# Designing a Minibinder Against a CopG-Family Protein: Grease Ringed by Charge

The target is a ribbon-helix-helix protein CopG domain-containing protein from candidate division MSBL1, a family best known for binding DNA. The binder is a 71-residue helical minibinder. Both the structures and the binding effects described here were computed, not measured, so whether any of these designs binds is unknown.

Target sequence: MCSKSTFSLSDRDKDEIESLVKAGHFTSKSDVVKTAFRILKERHPEYRTDIAVEMFKDGKVSLGRAAEIAGMSRESFKEVLGERGVKREIEPRKGSEERIEKTVE

Starting design: SIGEIDLENLSENSLKLLFRILLRVVRELRREAREGDAEAREQAAIIIAVMREIASRLGFSEEEFDKINFN

The site poses a mixed chemical problem. Its greasy residues, including V33, A36, F37, I39, L40, I51 and M55, call for hydrophobic side chains of suitable size. Around them lie positive charges (K34, R38, K41, R43) and negative ones (E16, D50, E54, D58), which call for partners of opposite charge or good hydrogen bonders.

The starting design met this with an N-terminal loop and two helices. Binder I5, L7, L18, I46, I47 and V50 covered the grease, while E28 and E32 formed salt bridges with target R43. In each mutant below, substitutions were made in the template, meaning the best design so far.

## 1. E28→R with Q43→T

The first mutant changed E28 on helix 1 to arginine and Q43 on helix 2 to threonine. Its predicted affinity was far lower, so the template was kept. E28 had formed a salt bridge with target R43 and a hydrogen bond to H44, while Q43 had rested against I39. Neither new side chain was placed reliably by the model. Arginine would probably have been repelled by R43, although the pair does not show how much each substitution cost.

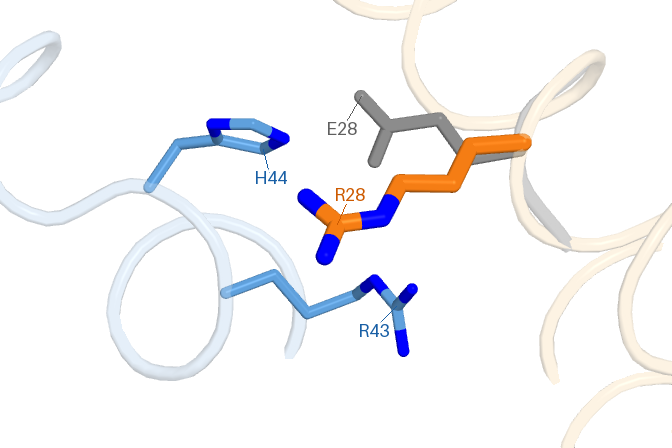
Close-up of E28→R near target R43 and H44, with the mutant laid onto the earlier design's pose; the old side chain is gray, the new one orange and the target's residues blue. Throughout, dashed lines are the polar contacts of just the one model drawn; the description keeps to bonds found in a majority of the models.

## 2. L7→P

Here loop residue L7 became proline. The substitution was predicted to be damaging, and the template was unchanged. L7 had sat against target V33, and P7 still did, so the listed contact does not explain the loss. Proline is smaller than leucine and stiffens the backbone, which may have suited this loop poorly.

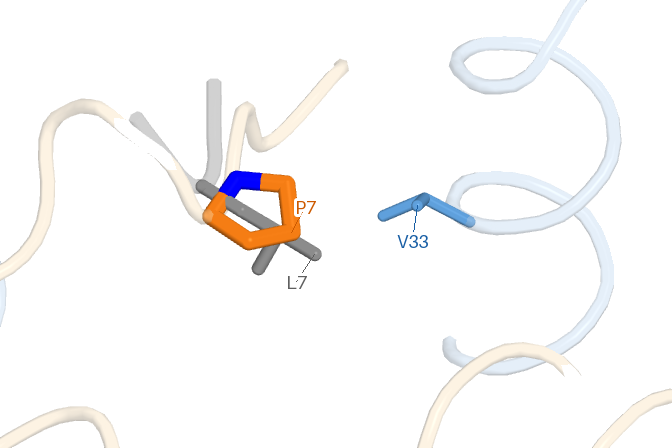
Close-up of L7→P beside target V33.

## 3. V50→Y

This mutant replaced V50, on helix 2, with tyrosine. Computed binding went down sharply, and the template stayed in place. V50 had nestled against target V32, V33 and A36; the model gave Y50 no dependable position. The likeliest reason is size, since tyrosine is much bulkier than valine.

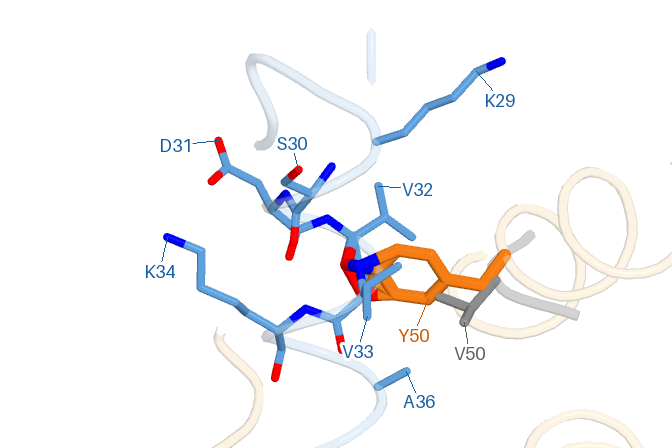
Close-up of V50→Y near target K29, S30, D31, V32, V33, K34 and A36.

## 4. I5→L with R41→A

Loop residue I5 became leucine, and R41 on helix 2 became alanine. Together they were predicted to be tolerated, with affinity about the same, and the template was retained. L5 kept I5's contacts with target F37 and M55. R41 had made a salt bridge with E16 but also lay near the like-charged R12, and A41 touched nothing steadily. Losing an attraction and a repulsion together may have roughly balanced out.

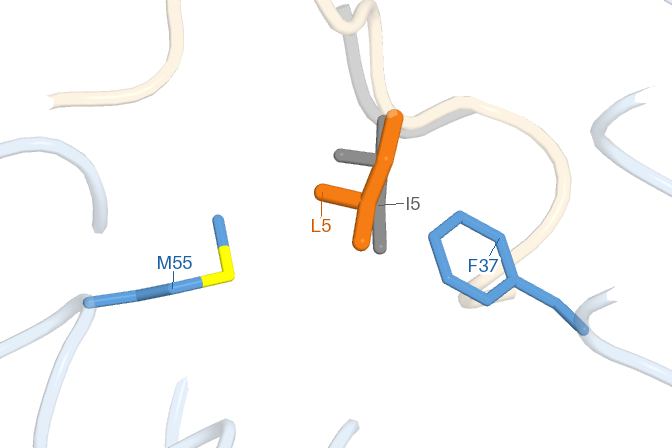
Close-up of I5→L against target F37 and M55.

## 5. S14→M with I21→H

Two helix 1 residues changed: S14 to methionine and I21 to histidine. Predicted affinity increased, and this mutant became the new template. S14 had hydrogen-bonded to target D58; M14 instead lay against I51, E54 and M55. H21 kept I21's contacts with L40 and Y47, gave up I51 and gained a hydrogen bond to D50. The binder also shifted, bringing I2 against Y47 and I69. A plausible reading is that M14 added greasy contact while H21 satisfied a charged neighbor, but the two effects were not separated.

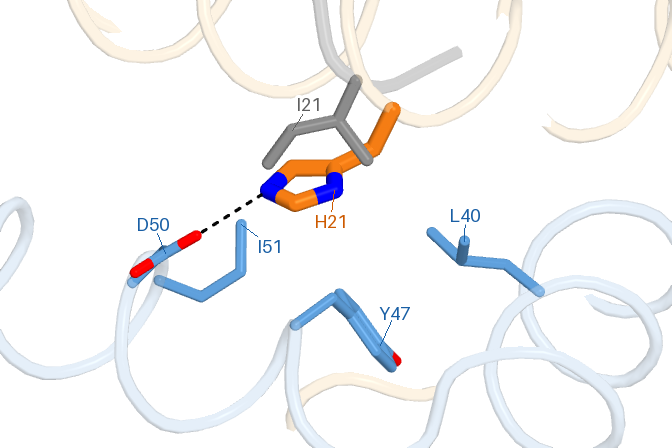
Close-up of I21→H near target L40, Y47, D50 and I51.

## 6. S11→H with L29→E

S11 in the loop became histidine, and L29 on helix 1 became glutamate. Predicted affinity was far lower, leaving the template as it was. S11 had hydrogen-bonded to target D58, and L29 had rested on R43. Neither replacement found a trustworthy position, even though glutamate could in principle have attracted R43. Histidine's greater bulk may have contributed, but the pair cannot be untangled.

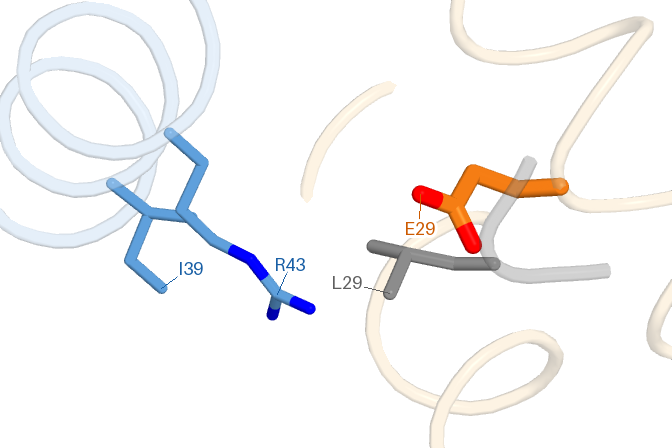
Close-up of L29→E near target I39 and R43.

## 7. L7→E with I46→L

This mutant put glutamate at loop position 7 and leucine at position 46 of helix 2. Computed binding went down, and the template was not replaced. L46 kept all of I46's contacts, with target F26, T35 and A36. E7, by contrast, made only marginal contact with V33, where L7 had sat firmly. A charged side chain is a poor match for valine, which makes E7 the likelier cause, though not a proven one.

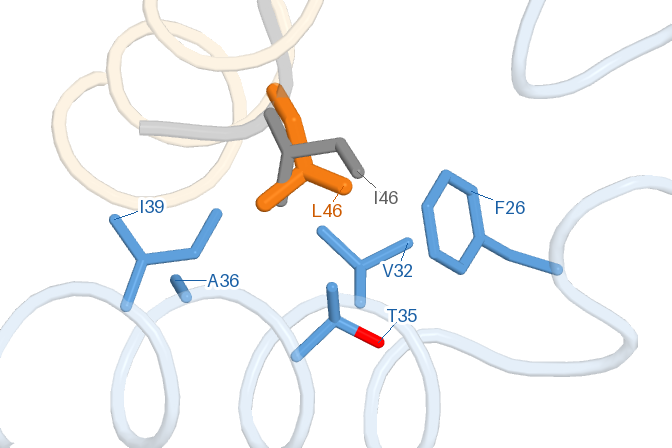
Close-up of I46→L near target F26, V32, T35, A36 and I39.

## 8. N13→D with L22→N

On helix 1, N13 became aspartate and L22 became asparagine. The pair was predicted to be neutral, and the earlier template carried on. N13 had touched target E54; D13 placed a second negative charge near it. N22 still reached L40, as L22 had. The expected repulsion at E54 was evidently too weak, or too well compensated elsewhere, to change the prediction.

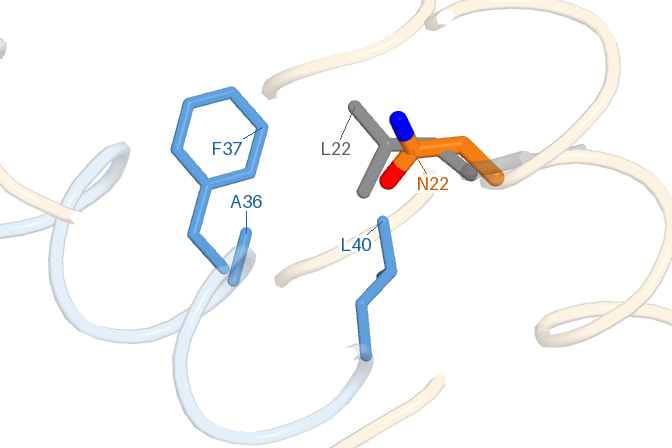
Close-up of L22→N near target A36, F37 and L40.

## 9. A49→I

Helix 2 residue A49 was enlarged to isoleucine. Predicted affinity was essentially unchanged, and the template remained. A49 had only grazed target I17, whereas I49 lay against both E16 and I17. The backbone of binder N9 also gained a hydrogen bond to K60. More contact brought no predicted benefit, perhaps because this spot contributes little.

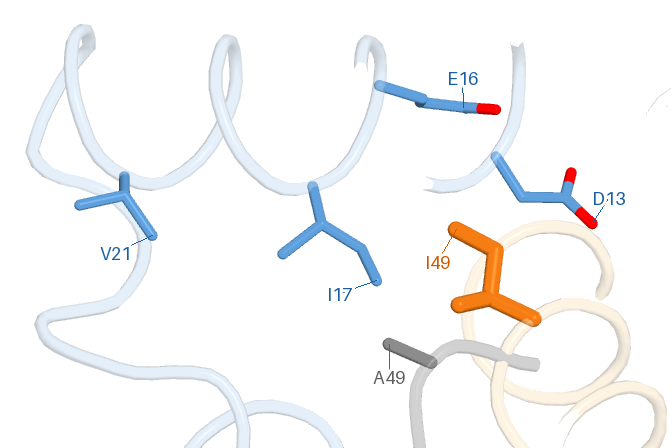
Close-up of A49→I near target D13, E16, I17 and V21.

## 10. G3→E

Loop residue G3 became glutamate. This substitution was predicted to be advantageous, and the mutant took over as the template. G3 had scarcely met target K34. E3 lay along K34 and R38 and formed a salt bridge with K41. S1 gained a hydrogen bond to K41, and R52 a salt bridge with D13, while I2 moved from Y47 and I69 to K41. A negative side chain among three positive ones is the simplest explanation.

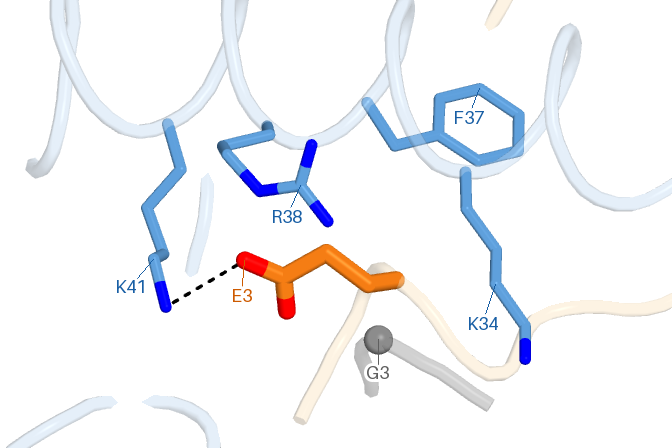
Close-up of G3→E near target K34, F37, R38 and K41.

## 11. V50→L

Position 50 was varied again, this time from valine to leucine. Predicted affinity decreased, so the template held. L50 kept contact with target V33 and A36 but exchanged V32 for F37. Elsewhere, S1 lost its hydrogen bond to K41. Even this modest increase in size seems to have fitted less well than valine.

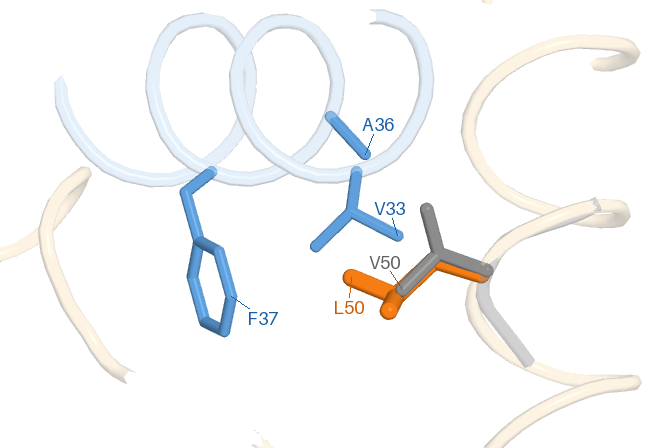
Close-up of V50→L near target V33, A36 and F37, with the old binder laid onto the new pose.

## 12. E3→W

The glutamate at position 3 was exchanged for tryptophan. The change was predicted to be tolerated, with no clear gain or loss, and E3 stayed in the template. W3 gave up the salt bridge with target K41 and spread over L40, K41, P45, Y47, R48 and I51. Its broad aromatic surface probably made up for the missing charge pair.

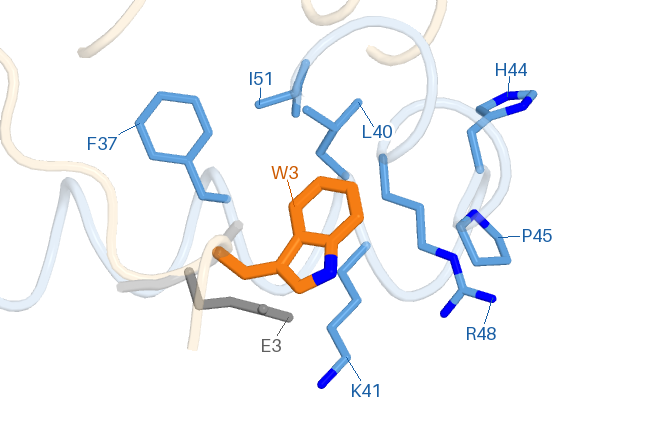
Close-up of E3→W near target F37, L40, K41, H44, P45, R48 and I51.

## 13. E42→Y with V50→W

On helix 2, E42 became tyrosine and V50 became tryptophan. Predicted affinity was lower, and neither substitution was carried forward. E42 had no steady partner, while Y42 reached target L20. W50 met V33, A36 and F37 but lost V32. The binder shifted, and E3 lost its salt bridge with K41. Tryptophan's bulk is a reasonable suspect, though Y42 changed at the same time.

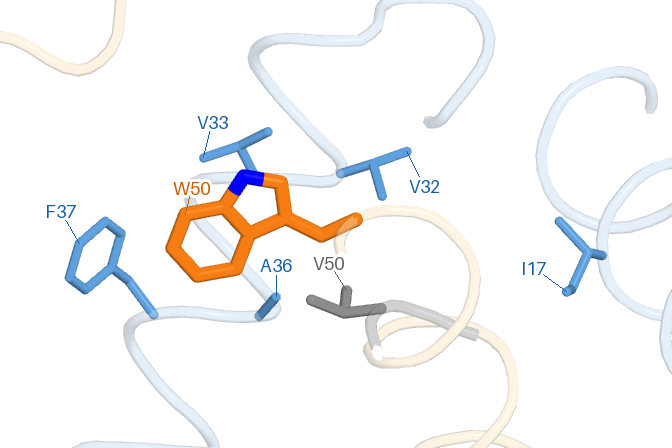
Close-up of V50→W near target I17, V32, V33, A36 and F37.

## 14. I5→F

Loop residue I5 became phenylalanine. Computed binding went down, and the template kept its isoleucine. F5 held on to target F37 and added I51, so its own contacts looked no poorer. Around it, however, the pose moved: L7 lost F37, and both S1 and I2 lost K41. The larger aromatic ring may have disturbed its neighbors.

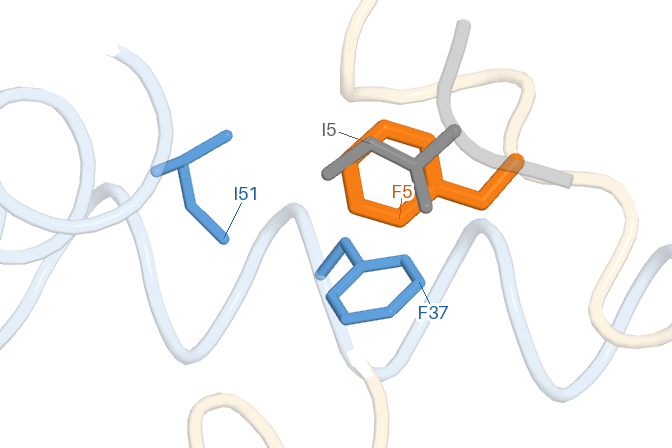
Close-up of I5→F near target F37 and I51.

## 15. Q43→M

Helix 2 residue Q43 became methionine. Predicted affinity held level, and the template was left alone. M43 touched target I39, just as Q43 had. Methionine is the greasier of the two, but here that appears to have made little difference.

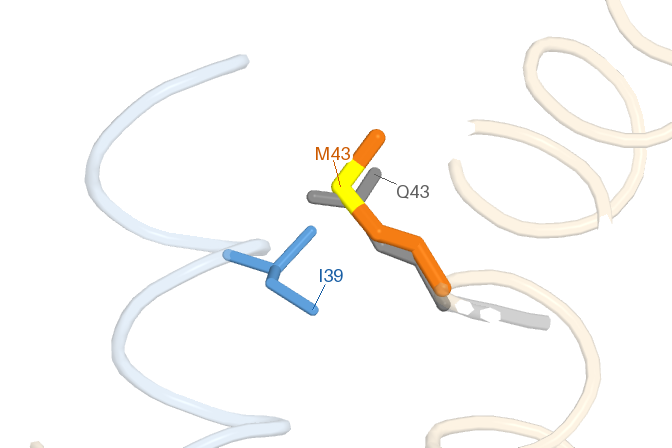
Close-up of Q43→M beside target I39.

## 16. M14→V

The last mutant shortened M14, on helix 1, to valine. Predicted affinity was higher, and the substitution was adopted. V14 kept target E54 and M55 but let go of I51. Nearby, I5 gained I69, L10 gained M55 and N13 gained E54, while S1 lost its hydrogen bond to K41. The smaller side chain may have let these neighbors settle closer to the target.

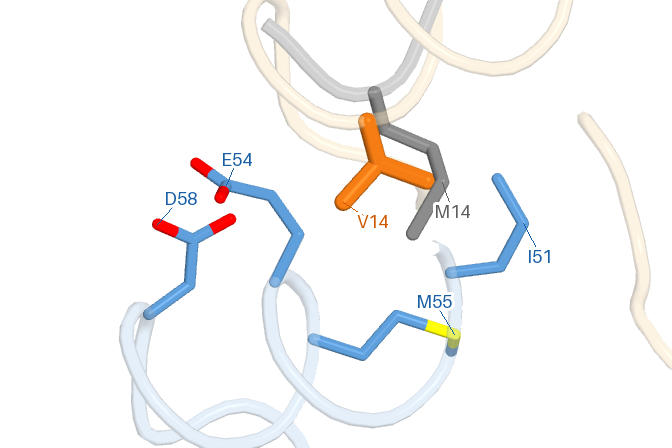
Close-up of M14→V near target I51, E54, M55 and D58.

## The final design

This last mutant was the best overall, with a predicted affinity far higher than that of the starting design. It differed from the start at three positions: G3→E, S14→V and I21→H.

Final design: SIEEIDLENLSENVLKLLFRHLLRVVRELRREAREGDAEAREQAAIIIAVMREIASRLGFSEEEFDKINFN

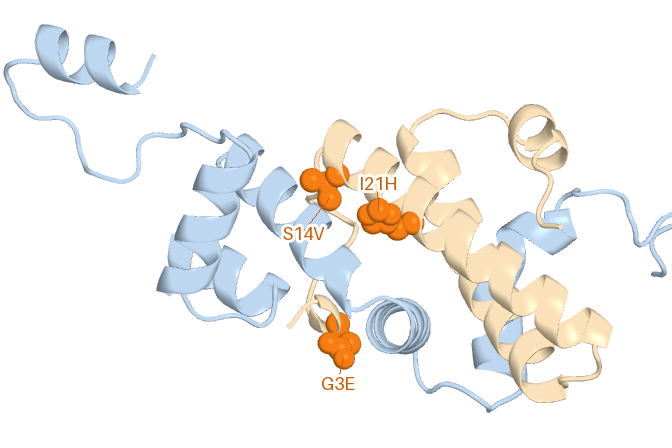
The whole final complex, with the target in pale blue, the binder in pale orange and the side chains that differ from the start as orange spheres.

## What this target wants from a binder

The predictions favor a compact, greasy center. At position 50, valine suited target V32, V33 and A36; leucine and tyrosine each lowered predicted affinity alone, as did tryptophan alongside a second change. Position 7 favored leucine, since proline was damaging and glutamate came with a loss in a paired mutant. Position 5 favored isoleucine; leucine was tolerated in a pair, but phenylalanine was not.

Position 14, facing E54 and M55, favored a hydrophobic side chain, with valine predicted to be better than methionine. Histidine at position 21 could hydrogen-bond to D50, although its benefit was never separated from that of M14.

At the rim, charge should be matched. Glutamate at position 3 suited K34, R38 and K41, with tryptophan a predicted equal. Glutamates at positions 28 and 32 paired with R43, so a positive charge there is best avoided; the only test, at position 28, came with a second change.

Positions 43 and 49 tolerated the single substitutions tried, which makes them less promising places to seek gains. Across the site, extra contacts alone did not ensure stronger predicted binding: fit and matched charge were the better guides.